# Fitting a minibinder to Nodulation protein W

A tyrosine on a strand is the only aromatic residue at this site on Nodulation protein W from Methylococcales. The rest of the site is mostly helical, mixing small, hydrophobic and charged side chains.

Target sequence, possibly a single domain: MYFYETLPMATLVMGRSDTLCDMSTQPCIFIVDDDSAVRDGLGLVIENAGLAYQAFESAEHFLHTYCPGNPSCLLLDLNMPGMSGLELQAELLRRNIQLSIIFITAAGDVTMKARALKAGAVDFLTKPVPSRLLIERIQAVLQQQALGHRQGDASSP

Starting binder, with 64 residues and two helices: QTLREDLADLIQFIQLAYEYFRDIFRELVKSGDPEEAEEFSRRFFRGLFRRAIRRLRRILRKHA

Co-folded model of the target and the binder:
């Protein structure tokens, strides 16, 4: 039974015996947004869906802390002080880090949407994001990663 | 950051949480399953209260 493939969400939290976030099979949702209310609001929605997450107030802090390896999804604000969301996306590409990115940003950034998607972002959503839509898109990303991992490992059972 | 600003951040978080609750609750009403709506509401408000109290404790420690 996989953490992100099984419901109900409450039992996912209770059923684990190992250390979270360090296991290669456990997904972790990353939030990068300079607005603390947005980080808490997104965290509440993600936690209620039974998913693990880590939140960061800046792109720089995320880059300093992030360790590749786990299935993951990055919820990324576009406009932040310092390094912007697009700059973070570019830096992850430069480092050859394959991280699925969903941008969550203020309305009116249509030109930036095309650039983000062309650069490989999975989705681009306008705040406030309907909670059902957000969770649906996160779970689709995680499910696709699980299928891709199994298909790439198709020589095994 | 001042006390007033910290309280404004708390209110903003509560407002965002309400918008998220409302979105999901509308969908659950459409489905017509009252047990699912009740369980979601209970879980959601438990998370909301826990986060709000944690923020309040930080505010009290900072400005006490």
């Amino acid at each position: 039974m996989y953490f992100y493939e099984t419901l109900p969400m409450a039992t996912l939290v209770m059923g684990r015996s190992d250390t979270l976030c360090d296991m290669s099979t456990q997904p972790c949702i990353f939030i990068v947004d300079d607005d603390s209310a947005v980080r808490d609001g997104l965290g509440l929605v993600i936690e209620n869906a039974g998913l693990a997450y880590q939140a960061f107030e800046s792109a720089e802090h995320f880059l300093h802390t992030y360790c590749p390896g786990n299935p993951s999804c990055l919820l990324l604000d576009l406009n932040m002080p310092g390094m912007s969301g697009l700059e973070l996306q570019a830096e992850l590409l430069r480092r050859n880090i394959q991280l699925s990115i969903i941008f969550i940003t203020a309305a009116g950034d249509v030109t930036m949407k095309a650039r983000a998607l062309k650069a490989g972002a999975v989705d681009f959503l306008t705040k406030p994001v309907p909670s059902r839509l957000l969770i649906e898109r996160i779970q689709a990303v995680l499910q696709q990663q699980a299928l891709g991992h199994r298909q790439g490992d198709a020589s095994s059972p | 950051q001042t006390l007033r600003e910290d309280l404004a951040d708390l209110i903003q978080f509560i407002q965002l949480a309400y918008e998220y609750f409302r979105d999901i609750f509308r969908e659950l009403v459409k489905s017509g399953d009252p047990e699912e709506a009740e369980e979601f509401s209970r879980r959601f408000f438990r998370g909301l209260f826990r986060r709000a109290i944690r923020r309040l404790r930080r505010i009290l420690r900072k400005h006490a």

Nothing here is measured: the structures are predicted, and changes in binding come from a computational model that evaluates them. Each step edits the parent, meaning the best design so far, and is judged against it.

## Along the binder's helices

Step 1. What happens when Q12A trims a glutamine in binder helix 1 to alanine?

Result: Computed binding goes down. Alanine gives up a side chain that can form hydrogen bonds, but neither design docks reliably, so no lost contact can be blamed. The parent stays.

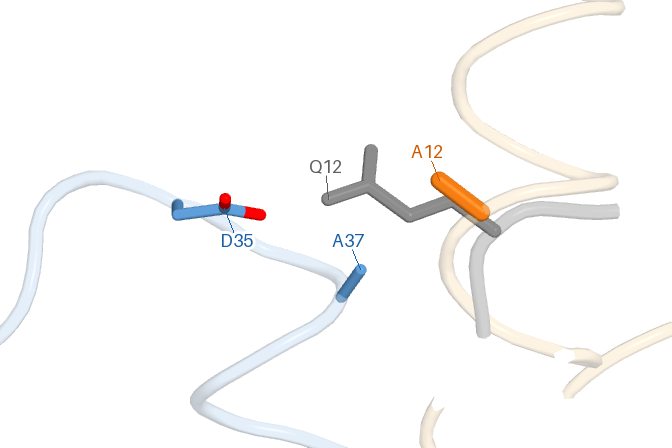
Q12A, with the old side chain in gray, the new one in orange and target Asp35 and Ala37 in blue. Each close-up shows one of several predicted models, with close polar atoms joined by dashes; only those that persist from model to model count as bonds in the text.

Step 2. How does E27N/R50Q fare, swapping a charge on each helix for a neutral amide?

Result: The pair underperforms in silico and is dropped. With both poses uncertain and the edits made together, the cause is unclear.

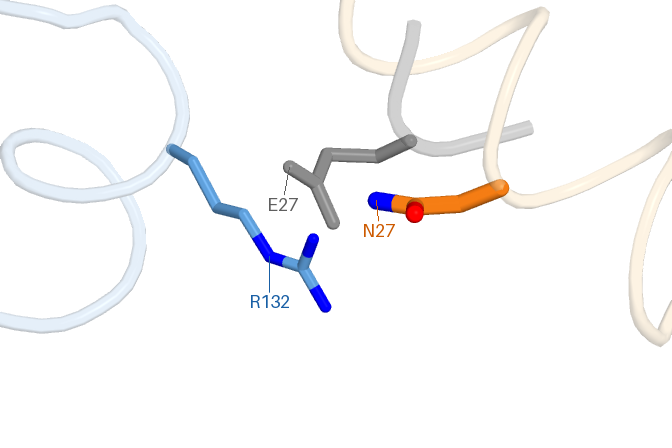
E27N, shown with target Arg132.

Step 3. Does Q1P, a proline in the binder's opening loop, make a difference?

Result: Predicted affinity is about the same. Pro1 has no lasting contact with the target, and the parent keeps its glutamine.

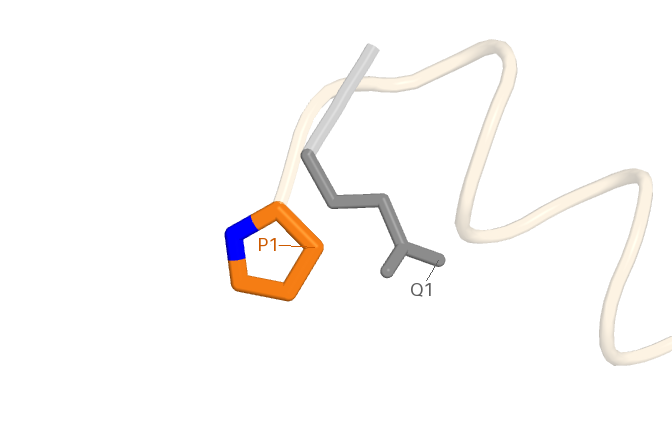
Q1P, with no target residue close enough to draw.

Step 4. What follows when R43S shortens an arginine in helix 2 to serine?

Result: The modelled interface deteriorates. The side chain loses reach and charge, but without a dependable pose, contacts cannot explain the decline. Arg43 stays.

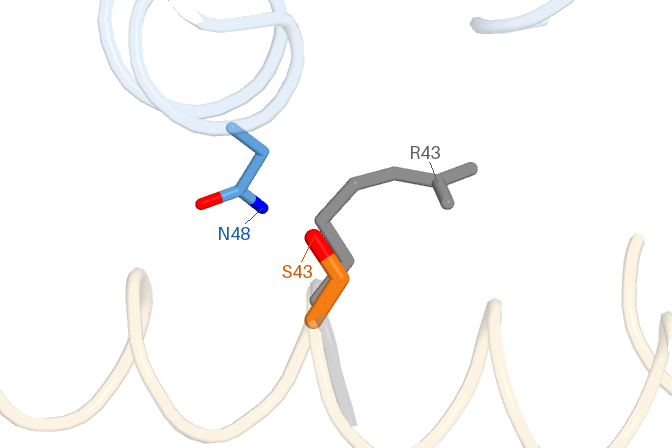
R43S with target Asn48, the old binder laid onto the new pose.

## Helix 2 and the target's helical face

Step 5. How does the target take to L48E, an acid replacing a leucine in helix 2?

Result: Predicted affinity is lower, and the edit is discarded. Docking remains uncertain, so we can only guess that a charge is unwelcome here.

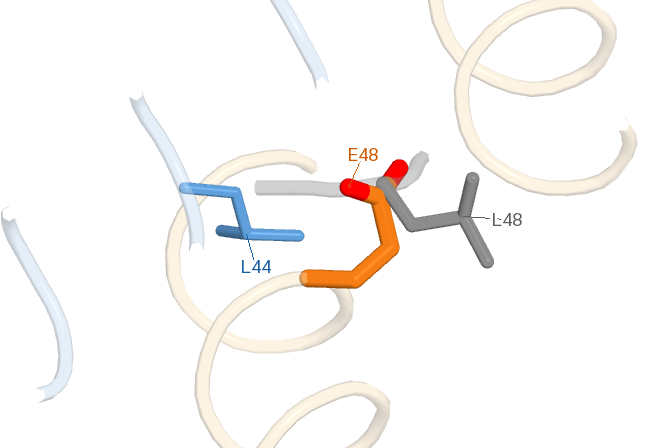
L48E, shown with target Leu44.

Step 6. And what about L48F, an aromatic ring at the same position?

Result: Computed binding goes up sharply. The binder now adopts a defined pose, with Phe48 resting against target Leu44. A broad nonpolar ring plausibly covers that leucine better than leucine or glutamate can. This design becomes the parent.

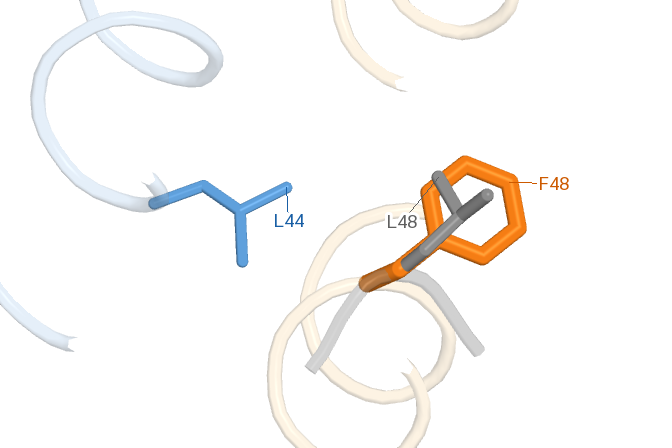
L48F, shown with target Leu44.

Step 7. One helical turn away, what does F44H do by exchanging one ring for another?

Result: The modelled interface deteriorates badly. Binder Phe44 lies against target Leu44 and Asn48, and its backbone hydrogen-bonds to Asn48. His44 holds no consistent contact, and the binder sits differently. The smaller, more polar ring seems a poor partner for leucine, and Phe44 is retained.

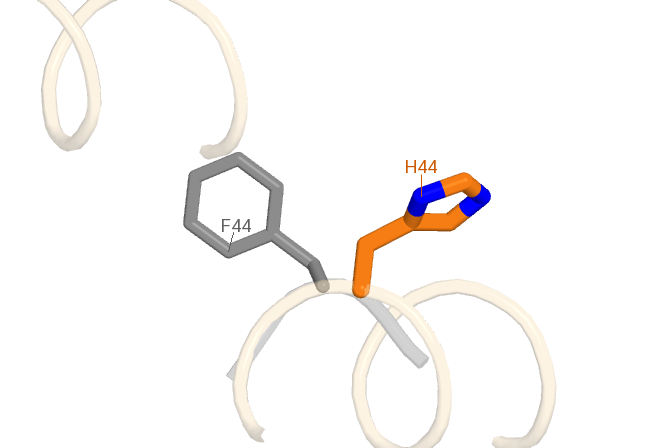
F44H, with the old binder laid onto the new pose and no target residue near enough to draw.

## Across the site, from Ser36 to Arg132

Step 8. What comes of D23H, which turns an aspartate in helix 1 into histidine?

Result: Predicted affinity is much lower. Asp23 grazes target Pro130 and Ser131, whereas histidine grazes only Pro130. Elsewhere, binder Glu27 loses its packing against target Arg132, and binder Phe44 against target Asn48. The ring may unsettle the fit well beyond its own position, and the parent stands.

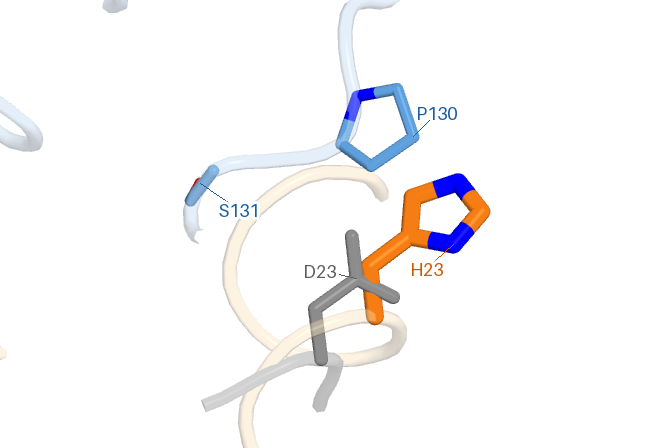
D23H, shown with target Pro130 and Ser131.

Step 9. How does Y20A/R51Q play out, removing a ring from helix 1 and a charge from helix 2?

Result: The variant underperforms heavily in silico. In the parent, Tyr20 nestles against target Gly41, Val45 and Ser131. Arg51 lies along target Asp40 and Leu44, forms a salt bridge with Glu47 and hydrogen-bonds to Tyr53. With both replaced, no reliable pose remains. Either loss could matter, and neither edit is kept.

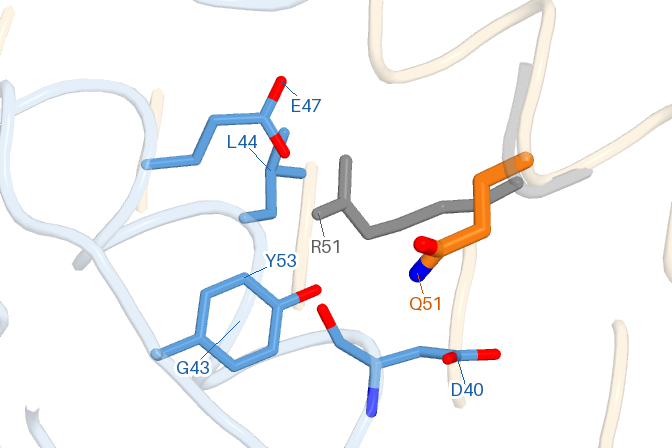
R51Q with target Asp40, Gly43, Leu44, Glu47 and Tyr53, the variant laid onto the earlier design's pose.

Step 10. Early in helix 1, what is the effect of D9S, from acid to small alcohol?

Result: The modelled interface improves. Both side chains only brush target Ser36 and Ala37, so local contacts explain little. Farther off, binder Asp23 settles against target Pro130, while binder Glu27 loses its salt bridge to Arg132. Removing a negative charge near target Asp35 and Asp40 may help. Ser9 joins Phe48 in the new parent.

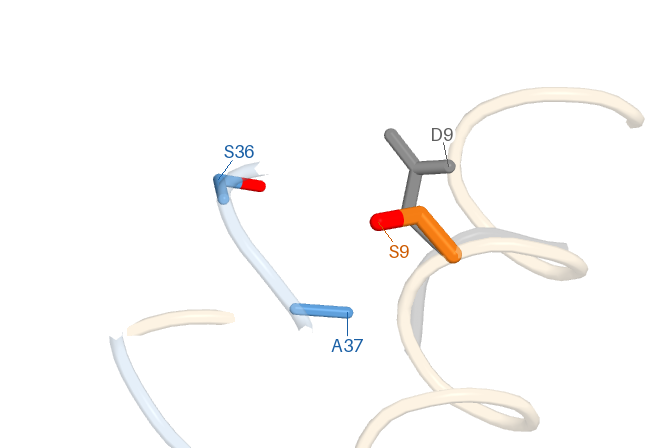
D9S, shown with target Ser36 and Ala37.

Step 11. What does reversing a charge in helix 1 with E27R bring?

Result: Computed binding goes down. Both residues lean on target Arg132, but arginine brings like charges together. Binder Asp23 also loses its packing on Pro130 and its hydrogen bond to the Ser131 backbone, and binder Gln12 its bond to Asp35. Repulsion may disturb the fit in this setting. The parent is unchanged.

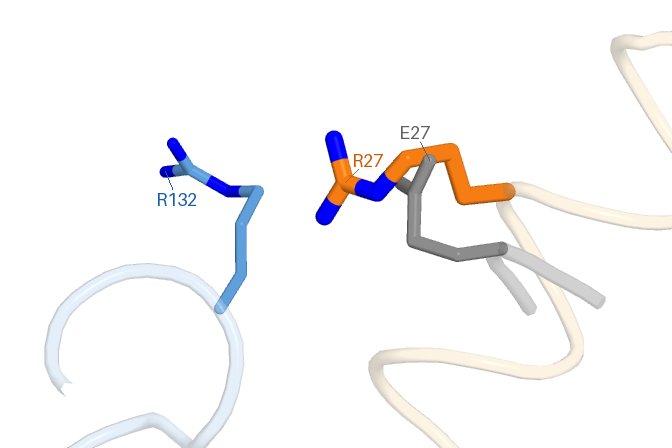
E27R, shown with target Arg132.

Step 12. Back in helix 2, how does F48Y fare, adding a hydroxyl to the ring?

Result: Tyrosine underperforms phenylalanine in silico. Its ring only skims target Leu44, where Phe48 packs. Binder Arg43 also loses its hold on target Asn48, and binder Asp23 its packing on Pro130. As with glutamate, a polar group seems to suit this spot less well, so Phe48 remains.

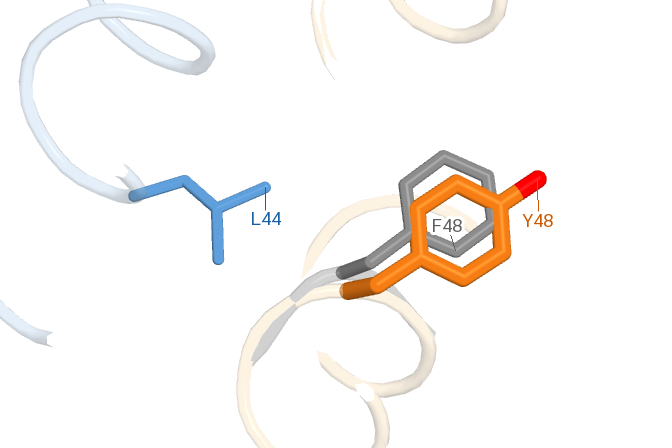
F48Y, shown with target Leu44.

## Helix 1 between Val45 and Ser131

Step 13. What happens when A17S/Y20Q makes two nearby positions more polar?

Result: Computed binding falls steeply. In the parent, Ala17 just reaches target Leu44, and Tyr20 covers Gly41, Val45 and Ser131. The variant has no dependable pose and is set aside. As in step 9, removing the ring accompanies a large loss, but a second edit again prevents a clean attribution.

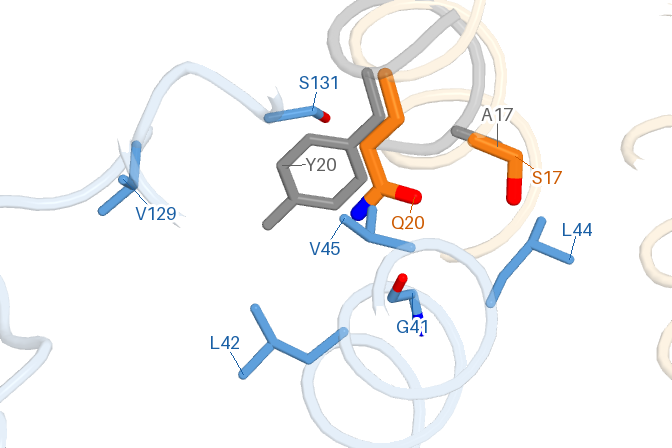
A17S/Y20Q, shown with target Gly41, Leu42, Leu44, Val45, Val129 and Ser131.

Step 14. How does D23L do, with a similar shape but no charge?

Result: Predicted affinity is far lower. In this parent, Asp23 rests on target Pro130 and hydrogen-bonds to the Ser131 side chain and the backbone of Ser131 and Arg132. Leucine keeps only the packing. Backbone NH groups at the start of a helix often welcome a carboxylate, which may explain why both leucine and histidine do poorly. Asp23 stays.

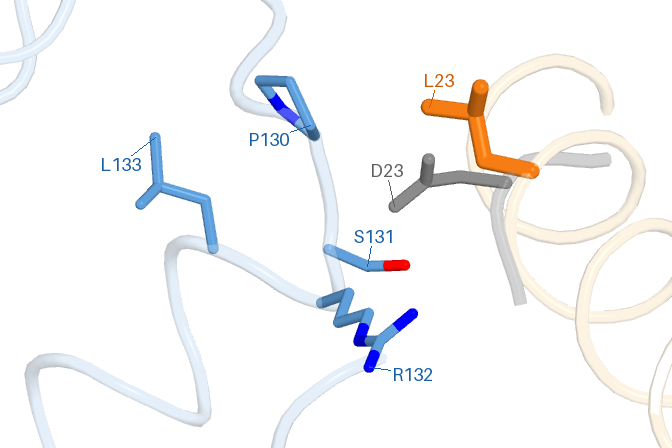
D23L, shown with target Pro130, Ser131, Arg132 and Leu133.

Step 15. What changes when Y20F keeps the ring but removes its hydroxyl?

Result: The modelled interface deteriorates. Phe20 still packs against target Gly41, Val45 and Ser131, but the hydrogen bond from this residue's backbone to Ser131 disappears. That bond does not use the hydroxyl, so the effect may be indirect, through a shift in how the helix sits. Tyrosine is kept.

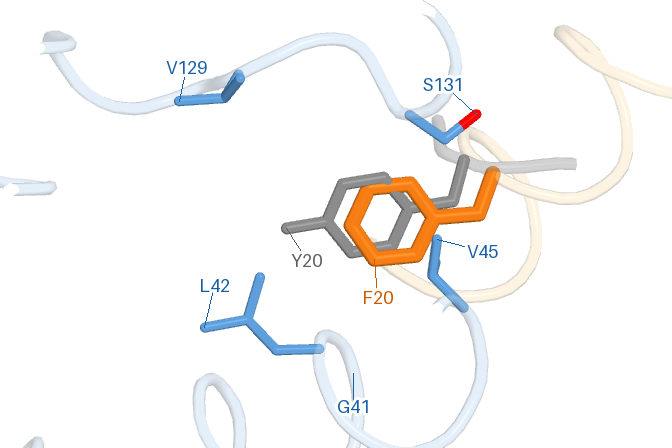
Y20F, shown with target Gly41, Leu42, Val45, Val129 and Ser131.

Step 16. What about D23E/E27R, which lengthens the acid and repeats the charge reversal?

Result: The pair outperforms the parent in silico and is adopted. Glu23 preserves the aspartate's hydrogen bonds and packs against target Ser131 as well as Pro130. Arg27 still meets the like charge of target Arg132. Binder Tyr20 leaves Gly41 for Leu44 and Asn48, hydrogen-bonding to the latter, while binder Ile24 loses its packing on Ser131. Since E27R alone does worse, the longer acid may accommodate the arginine, although D23E is never tested alone.

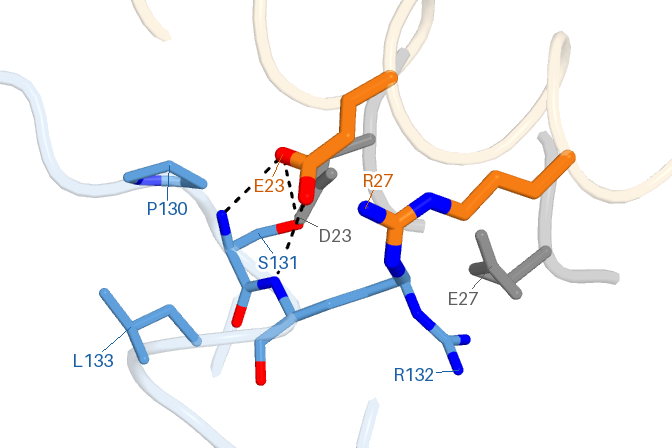
D23E/E27R, shown with target Pro130, Ser131, Arg132 and Leu133.

## The whole interface

The best design carries D9S/D23E/E27R/L48F. It far outperforms the start in silico, and its interface is predicted with confidence.

Final sequence: QTLREDLASLIQFIQLAYEYFREIFRRLVKSGDPEEAEEFSRRFFRGFFRRAIRRLRRILRKHA

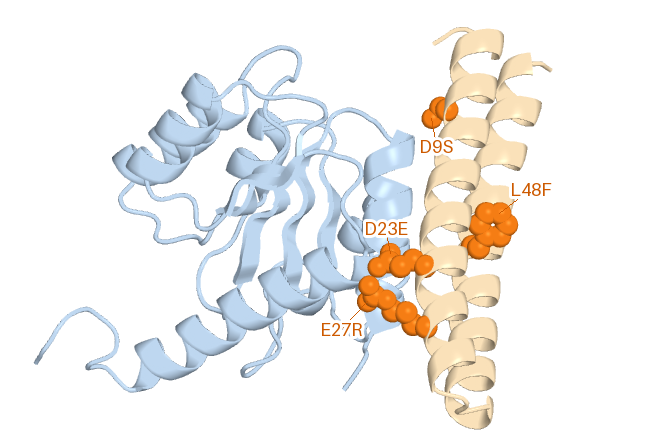
The final complex, with the target in pale blue, the binder in pale orange and side chains that differ from the start as orange spheres.

The predictions favor aromatic cover for the target's helical face. Binder Phe13, Tyr20 and Phe44 all meet target Leu44, and Tyr20 also reaches Val45, Asn48 and Ser131. Phenylalanine is the preferred residue among those tried at binder position 48, although it is not among the final model's main contacts.

Around that core, the models favor an acid at binder position 23, facing target Ser131 and Arg132, and serine over aspartate at position 9, where it finally hydrogen-bonds to target Ser36. Binder Arg50 and Arg51 pair with target Glu47, and Arg54 and Arg55 with Asp40, though none of these arginines is tested alone.

The predictions argue against histidine at binder position 44, glutamate or tyrosine at 48, replacing Tyr20, and histidine or leucine at 23. They favor arginine at 27 only alongside Glu23.